Engineer: What is the target, and where does the nanobody sit?

Analyst: It is a bacterial protein containing a pyridoxamine 5'-phosphate oxidase N-terminal domain. The site combines strands, a short helical stretch and charged loops. Every structure and outcome here is predicted rather than measured.

Engineer: The target reads: MKELQEYFENSKGFGVLATADSNGKVNAAIYSRPHFLEKETVTFIMRDRLTHHNLQSNPSATFLFVEEGAGFQGKRLYLKKTREENNPELVKKIKRRKLNDDNEEPTFLVYFTVEKELPLIGA

The starting nanobody, our first template, reads: QVKLEESGGGSVQAGGSLRLSCAASGHISSLYRMGWFRQVPGKEREGVARINMEYGFTWYADSVRDRFTISQDNAKNTVYLQMNSLKLEDTAIYYCTLTELPDGDYSRDKYVWGQGTQVTVSS

Modelled complex:
Amino acid sequence: MKELQEYFENSKGFGVLATADSNGKVNAAIYSRPHFLEKETVTFIMRDRLTHHNLQSNPSATFLFVEEGAGFQGKRLYLKKTREENNPELVKKIKRRKLNDDNEEPTFLVYFTVEKELPLIGA
Amino acid sequence: QVKLEESGGGSVQAGGSLRLSCAASGHISSLYRMGWFRQVPGKEREGVARINMEYGFTWYADSVRDRFTISQDNAKNTVYLQMNSLKLEDTAIYYCTLTELPDGDYSRDKYVWGQGTQVTVSS
């Protein structure tokens, strides 16, 4: 986990967070690198959109991170949601960018365990 | 192009009731919410009530909580604002809004605004 934290702290790129509803209907959207707020977990800040909706009924997710540059370097994380919280003050402290144009919308800190970590492409 | 058709409004004595309605037409490509803002001339617009059209979650400003009720008819892409126990301070122009809510960290919300409906509460 400390190595994964160092990786994301020192890497530039983009991420895709994939989720599904209880029927297996999939969704994927662009999400920034995770935060590391608890031991052995990764945390995503997310608004109340389809990704968050899917995670209410299906805790499984995959985060595919593609590093900047050529060569298709990066990581795939297989994730399981463990909990979430609505904590606006903590979000303000750790957010790397503004989430919304509108402050009325709730933001959630969603916590996951990492079930598997793989390179983006096989060795 | 999404368009909003507003109806309802008018004048009523304090303690009375009014019902606003707003129907959306056109193509909506994402999750969306609908609701109302209001504006008193010379002041900033303020949120009144909104409903997430997919999940049904509602939000109300504190000044109208327990007096106003927002509801939906998804078959017609229509929302209603039932305004009960109206007060002099509820006098304003009420703007129906539709907000498209794309998923992901980098997506920007898209707002559509109605032309506004005058609500006047008299003693």

Numbering is sequential along each chain, and mutations are always the binder's. What about histidine in place of Arg33, tryptophan in place of Tyr55, histidine in place of Trp59 and glutamate in place of Leu101?

Analyst: Predicted affinity is lower, with no reliable pose. In the template, Arg33 pairs with target Asp102, while Tyr55 and Leu101 rest against target His53 and Arg49. Any of these could matter.

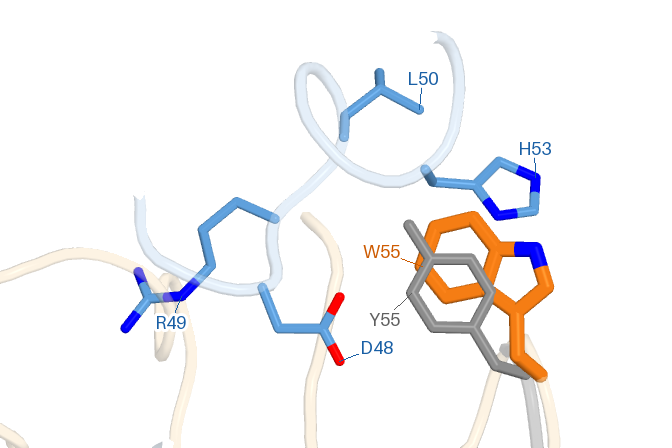
Tryptophan in place of Tyr55, overlaid on the template's pose near target Arg49 and His53, with the old side chain gray, the new orange and target residues blue. Throughout, dashed lines are the polar contacts of just the one model drawn; the text goes by what most predictions agree on, which may be fewer bonds.

Engineer: And histidine in place of Arg50, glycine in place of Glu54, serine in place of Phe57 and glutamate in place of Pro102?

Analyst: A predicted gain, making this mutant the template. Ser57 hydrogen-bonds to target Asp48, which phenylalanine only grazed, and His50 settles against target Glu104. Small polar groups may suit these acidic loops, though no mutation is isolated.

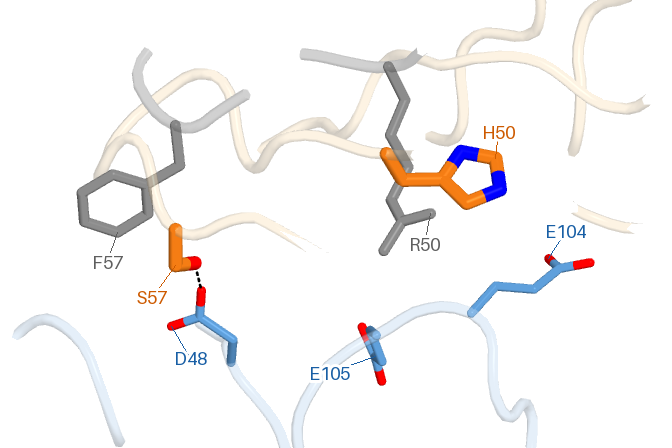
Histidine in place of Arg50 and serine in place of Phe57, with target Asp48, Glu104 and Glu105.

Engineer: Isoleucine in place of Arg33, with arginine in place of His50?

Analyst: That brings a large predicted loss and an uncertain pose. Isoleucine cannot keep Arg33's salt bridge to target Glu105, the likelier cause, since the starting design accommodates Arg50.

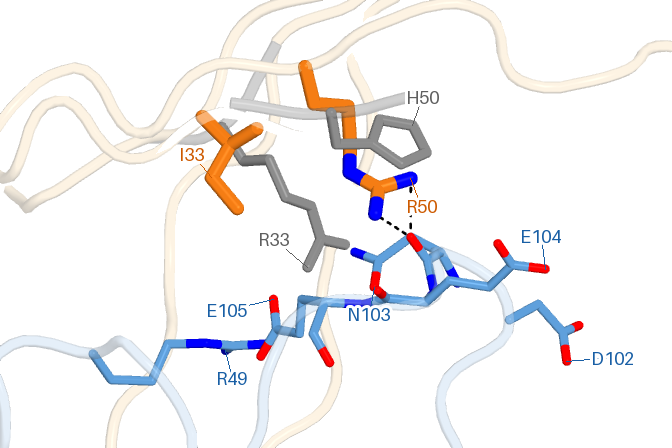
Isoleucine in place of Arg33 and arginine in place of His50, near target Glu104 and Glu105.

Engineer: What does tryptophan do in place of both Glu102 and Asp103?

Analyst: Predicted affinity is far lower, and no pose is dependable. Asp103 hydrogen-bonds to target Asn27, Tyr31 and Thr51, a polar niche that bulky rings probably cannot satisfy.

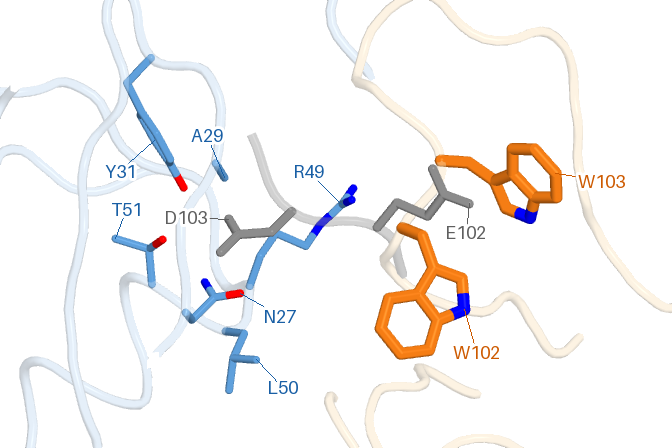
Tryptophans in place of Glu102 and Asp103, overlaid on the template's pose near target Asn27, Tyr31 and Thr51.

Engineer: Glycine in place of Glu102, and alanine in place of Ser107?

Analyst: Predicted affinity is higher, so both carry forward. Position 102 keeps its backbone hydrogen bond to target Arg49, and Ala107 only brushes the target. The contacts leave this gain unexplained.

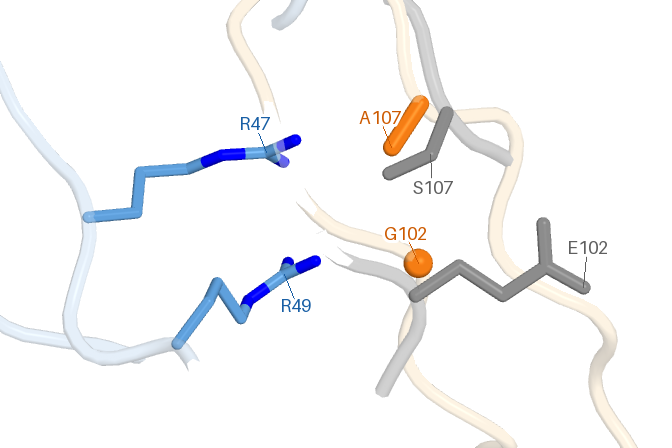
Glycine in place of Glu102 and alanine in place of Ser107, with target Arg47 and Arg49.

Engineer: How about phenylalanine in place of Tyr55, arginine in place of Ser57, glutamine in place of Gly104 and leucine in place of Tyr111?

Analyst: The mutant shows a large predicted loss, without a trustworthy pose. Ser57's bond to target Asp48 is at stake, as is Gly104's backbone bond to target Arg47. Longer side chains might crowd either spot.

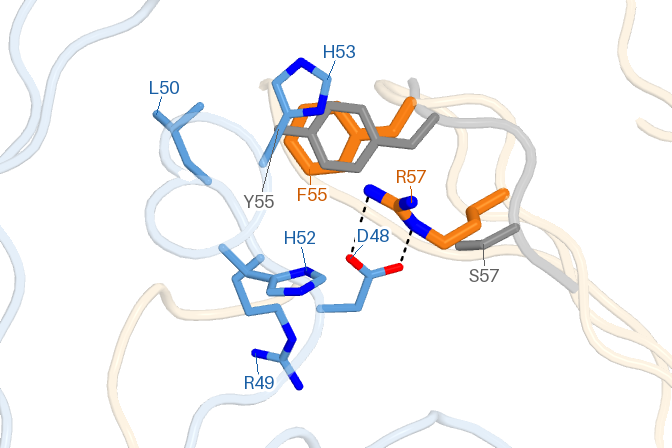
Phenylalanine in place of Tyr55 and arginine in place of Ser57, near target Asp48 and His53.

Engineer: Asparagine in place of Trp59, plus glutamate in place of Asp103?

Analyst: This pair gives a predicted gain and becomes the template. Glu103 gives up hydrogen bonds to target Asn27 and Tyr31, keeps those to Thr51, and reaches the backbone of target Leu50. Asn59 retains tryptophan's bond to the backbone of target Asn103 and newly touches target Pro106. Either mutation could be responsible.

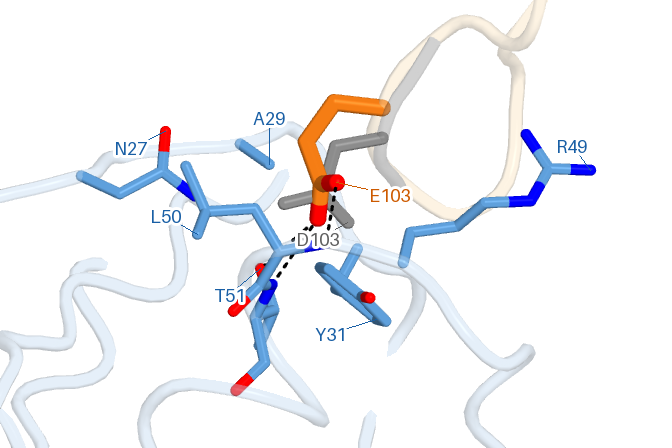
Glutamate in place of Asp103, with target Asn27, Tyr31, Leu50 and Thr51.

Engineer: Isoleucine in place of Asn52, and leucine in place of Tyr111?

Analyst: Predicted affinity is much lower. These nonpolar side chains forfeit Asn52's hydrogen bond to the backbone of target Asp48 and Tyr111's to target Glu104. The binder's Arg33 and His50 also let go of Glu104, suggesting these contacts support one another.

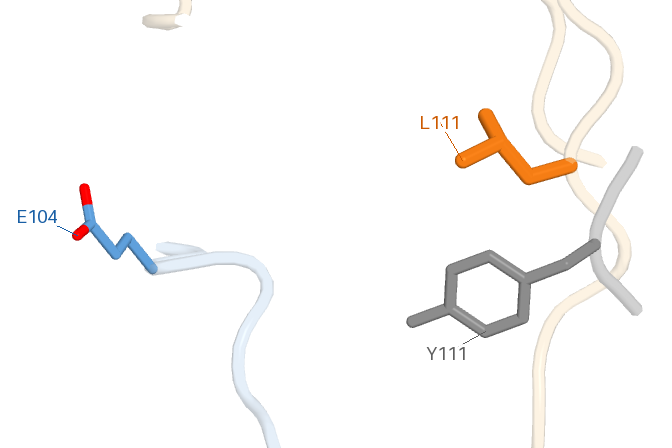
Leucine in place of Tyr111, with target Glu104.

Engineer: Valine in place of Gly104, with glutamate in place of Asp105?

Analyst: A large predicted loss follows, leaving the pose unresolved. Asp105 pairs backbone to backbone with target Ile30 and hydrogen-bonds to target Ser32 and Arg97. Extra bulk at either position may disturb that close fit, even with the charge preserved.

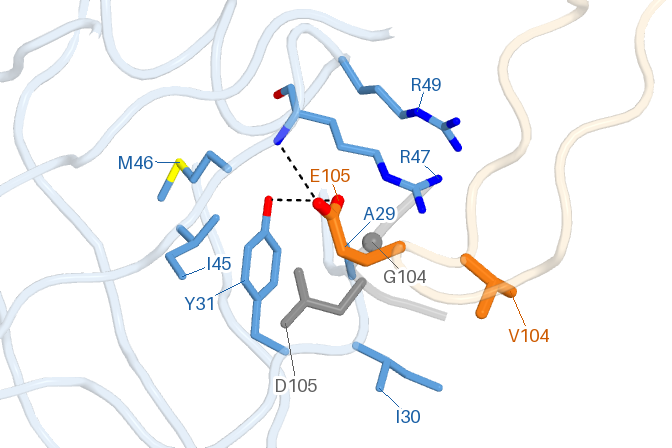
Valine in place of Gly104 and glutamate in place of Asp105, near target Ile30, Tyr31 and Arg47.

Engineer: Aspartate in place of Glu103, and leucine in place of Gly104?

Analyst: Predicted affinity ends up far lower, with no convincing pose. Earlier templates carry Asp103, so suspicion falls on Leu104. Glycine may provide the room or backbone shape needed to bond with target Arg47.

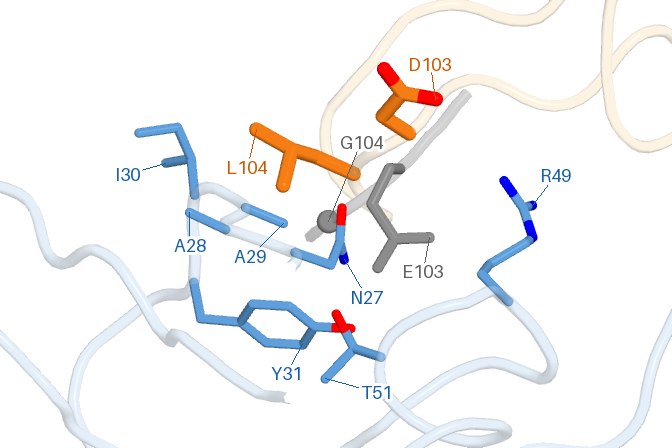
Aspartate in place of Glu103 and leucine in place of Gly104, overlaid on the template's pose near target Ile30, Tyr31 and Thr51.

Engineer: Take phenylalanine in place of Tyr55, glutamate in place of Tyr106, threonine in place of Asp109 and methionine in place of Tyr111. What happens?

Analyst: The predicted loss is large, and the pose doubtful. The mutations remove Tyr106's ring from target Ile30, Ser32 and Arg97, Asp109's charge from target Arg49, and Tyr111's hydroxyl from target Glu104. Their effects cannot be separated.

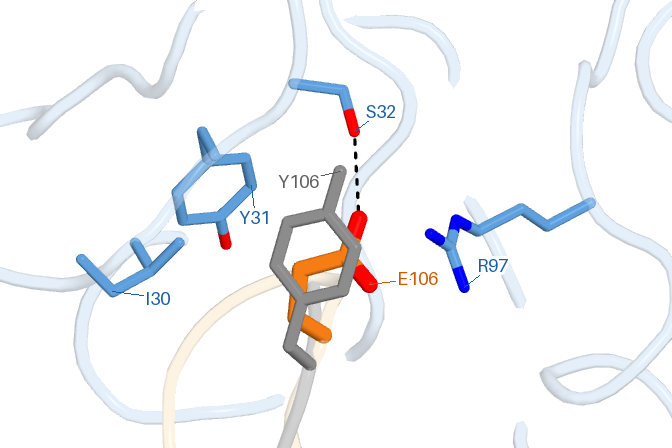
Glutamate in place of Tyr106, with target Ile30, Ser32 and Arg97.

Engineer: Serine in place of Tyr106, and tryptophan in place of Ala107?

Analyst: Much lower predicted affinity, and no settled pose. Serine probably cannot cover target Ile30 and Arg97 as tyrosine does, while tryptophan may crowd target Arg47 and Arg49.

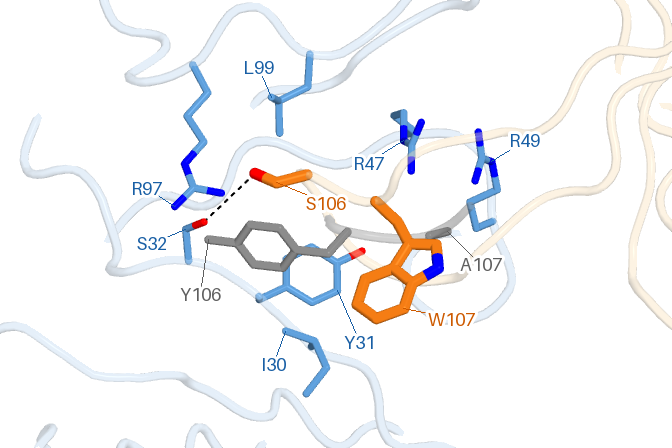
Serine in place of Tyr106 and tryptophan in place of Ala107, near target Ile30, Arg47 and Arg97.

Engineer: What of isoleucine in place of Leu101, proline in place of Gly102, tryptophan in place of Tyr106 and lysine in place of Arg108?

Analyst: They produce a large predicted loss, with no credible pose. Leu101 and Gly102 both engage target Arg49, but the starting design bonds there with Pro102. Tryptophan may be too big for Tyr106's spot, though that is not isolated.

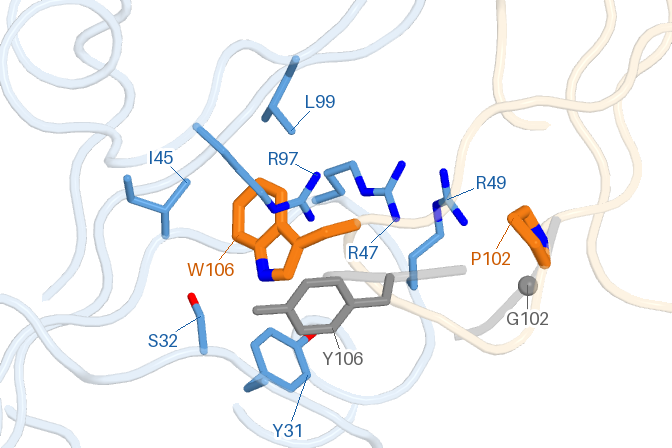
Proline in place of Gly102 and tryptophan in place of Tyr106, overlaid on the template's pose near target Ser32, Arg49 and Arg97.

Engineer: Glutamine in place of both Leu101 and Glu103?

Analyst: Here predicted affinity is far lower. Gln101 still lies against target Arg49, but Gln103 loses the bonds to target Thr51, keeping only the one to Leu50's backbone. That niche plausibly prefers a carboxylate, which accepts hydrogen bonds through both oxygens.

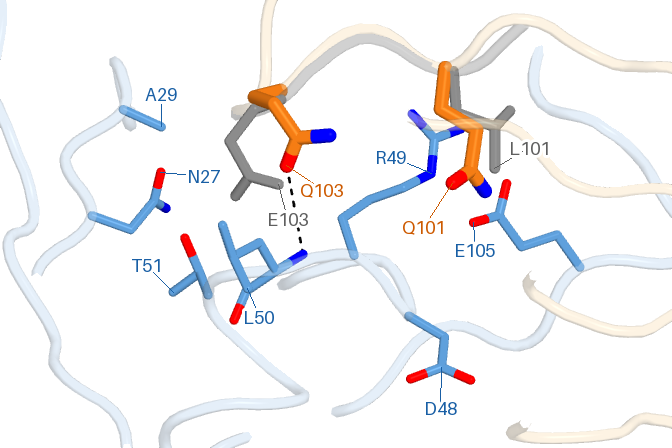
Glutamines in place of Leu101 and Glu103, with target Arg49, Leu50 and Thr51.

Engineer: Proline in place of Leu101, with tyrosine in place of Asp109?

Analyst: The result is a large predicted loss. Proline scarcely reaches target Arg49, and Tyr109 merely leans on target Arg47 and Arg49, without aspartate's salt bridge. The pose shifts, and the binder's Arg33 and His50 lose target Glu104.

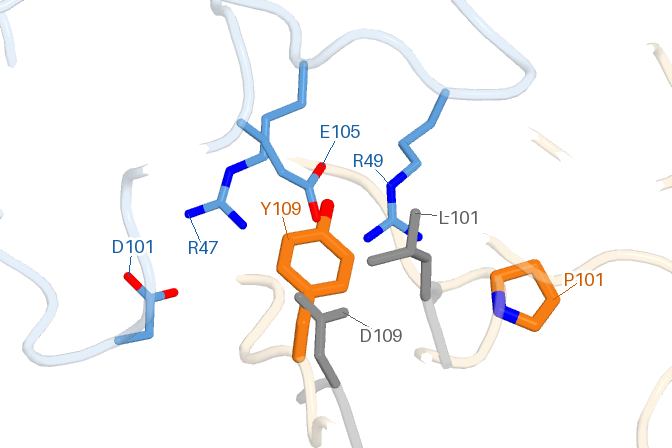
Proline in place of Leu101 and tyrosine in place of Asp109, near target Arg47 and Arg49.

Engineer: Which design comes out best overall?

Analyst: The template carrying His50, Gly54, Ser57, Asn59, Gly102, Glu103 and Ala107. Its predicted affinity is far higher than the start's, with moderate confidence in the interface.

Its sequence is: QVKLEESGGGSVQAGGSLRLSCAASGHISSLYRMGWFRQVPGKEREGVAHINMGYGSTNYADSVRDRFTISQDNAKNTVYLQMNSLKLEDTAIYYCTLTELGEGDYARDKYVWGQGTQVTVSS

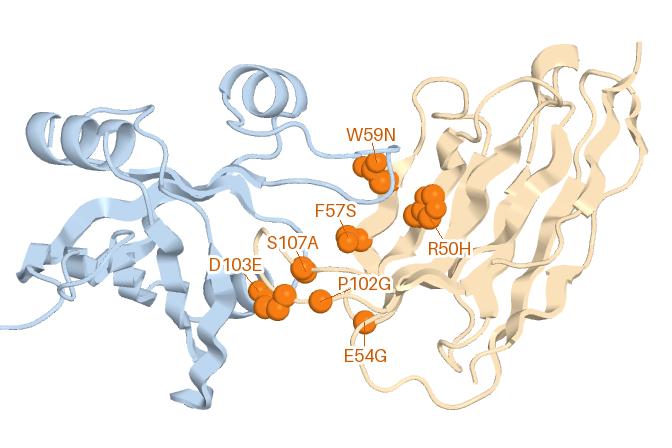
The final complex, with the target pale blue, the binder pale orange and side chains differing from the start as orange spheres.

Engineer: So what does this target want from a binder?

Analyst: The predictions favor a close-fitting CDR3: a carboxylate at 103 for target Thr51, glycine at 104, aspartate at 105 beside target Ile30 and Ser32, and tyrosine at 106. Leu101 and Asp109 hold target Arg49. The binder's Arg33, His50 and Tyr111 meet the acidic loop around target Glu104, while small polar residues at 52, 57 and 59 supply hydrogen bonds. Since the mutations come in groups, these preferences are inferred. They argue against adding bulk at 103 to 107 beyond that glutamate, neutralizing the salt bridges, or trading hydrogen-bonding side chains for hydrophobic ones.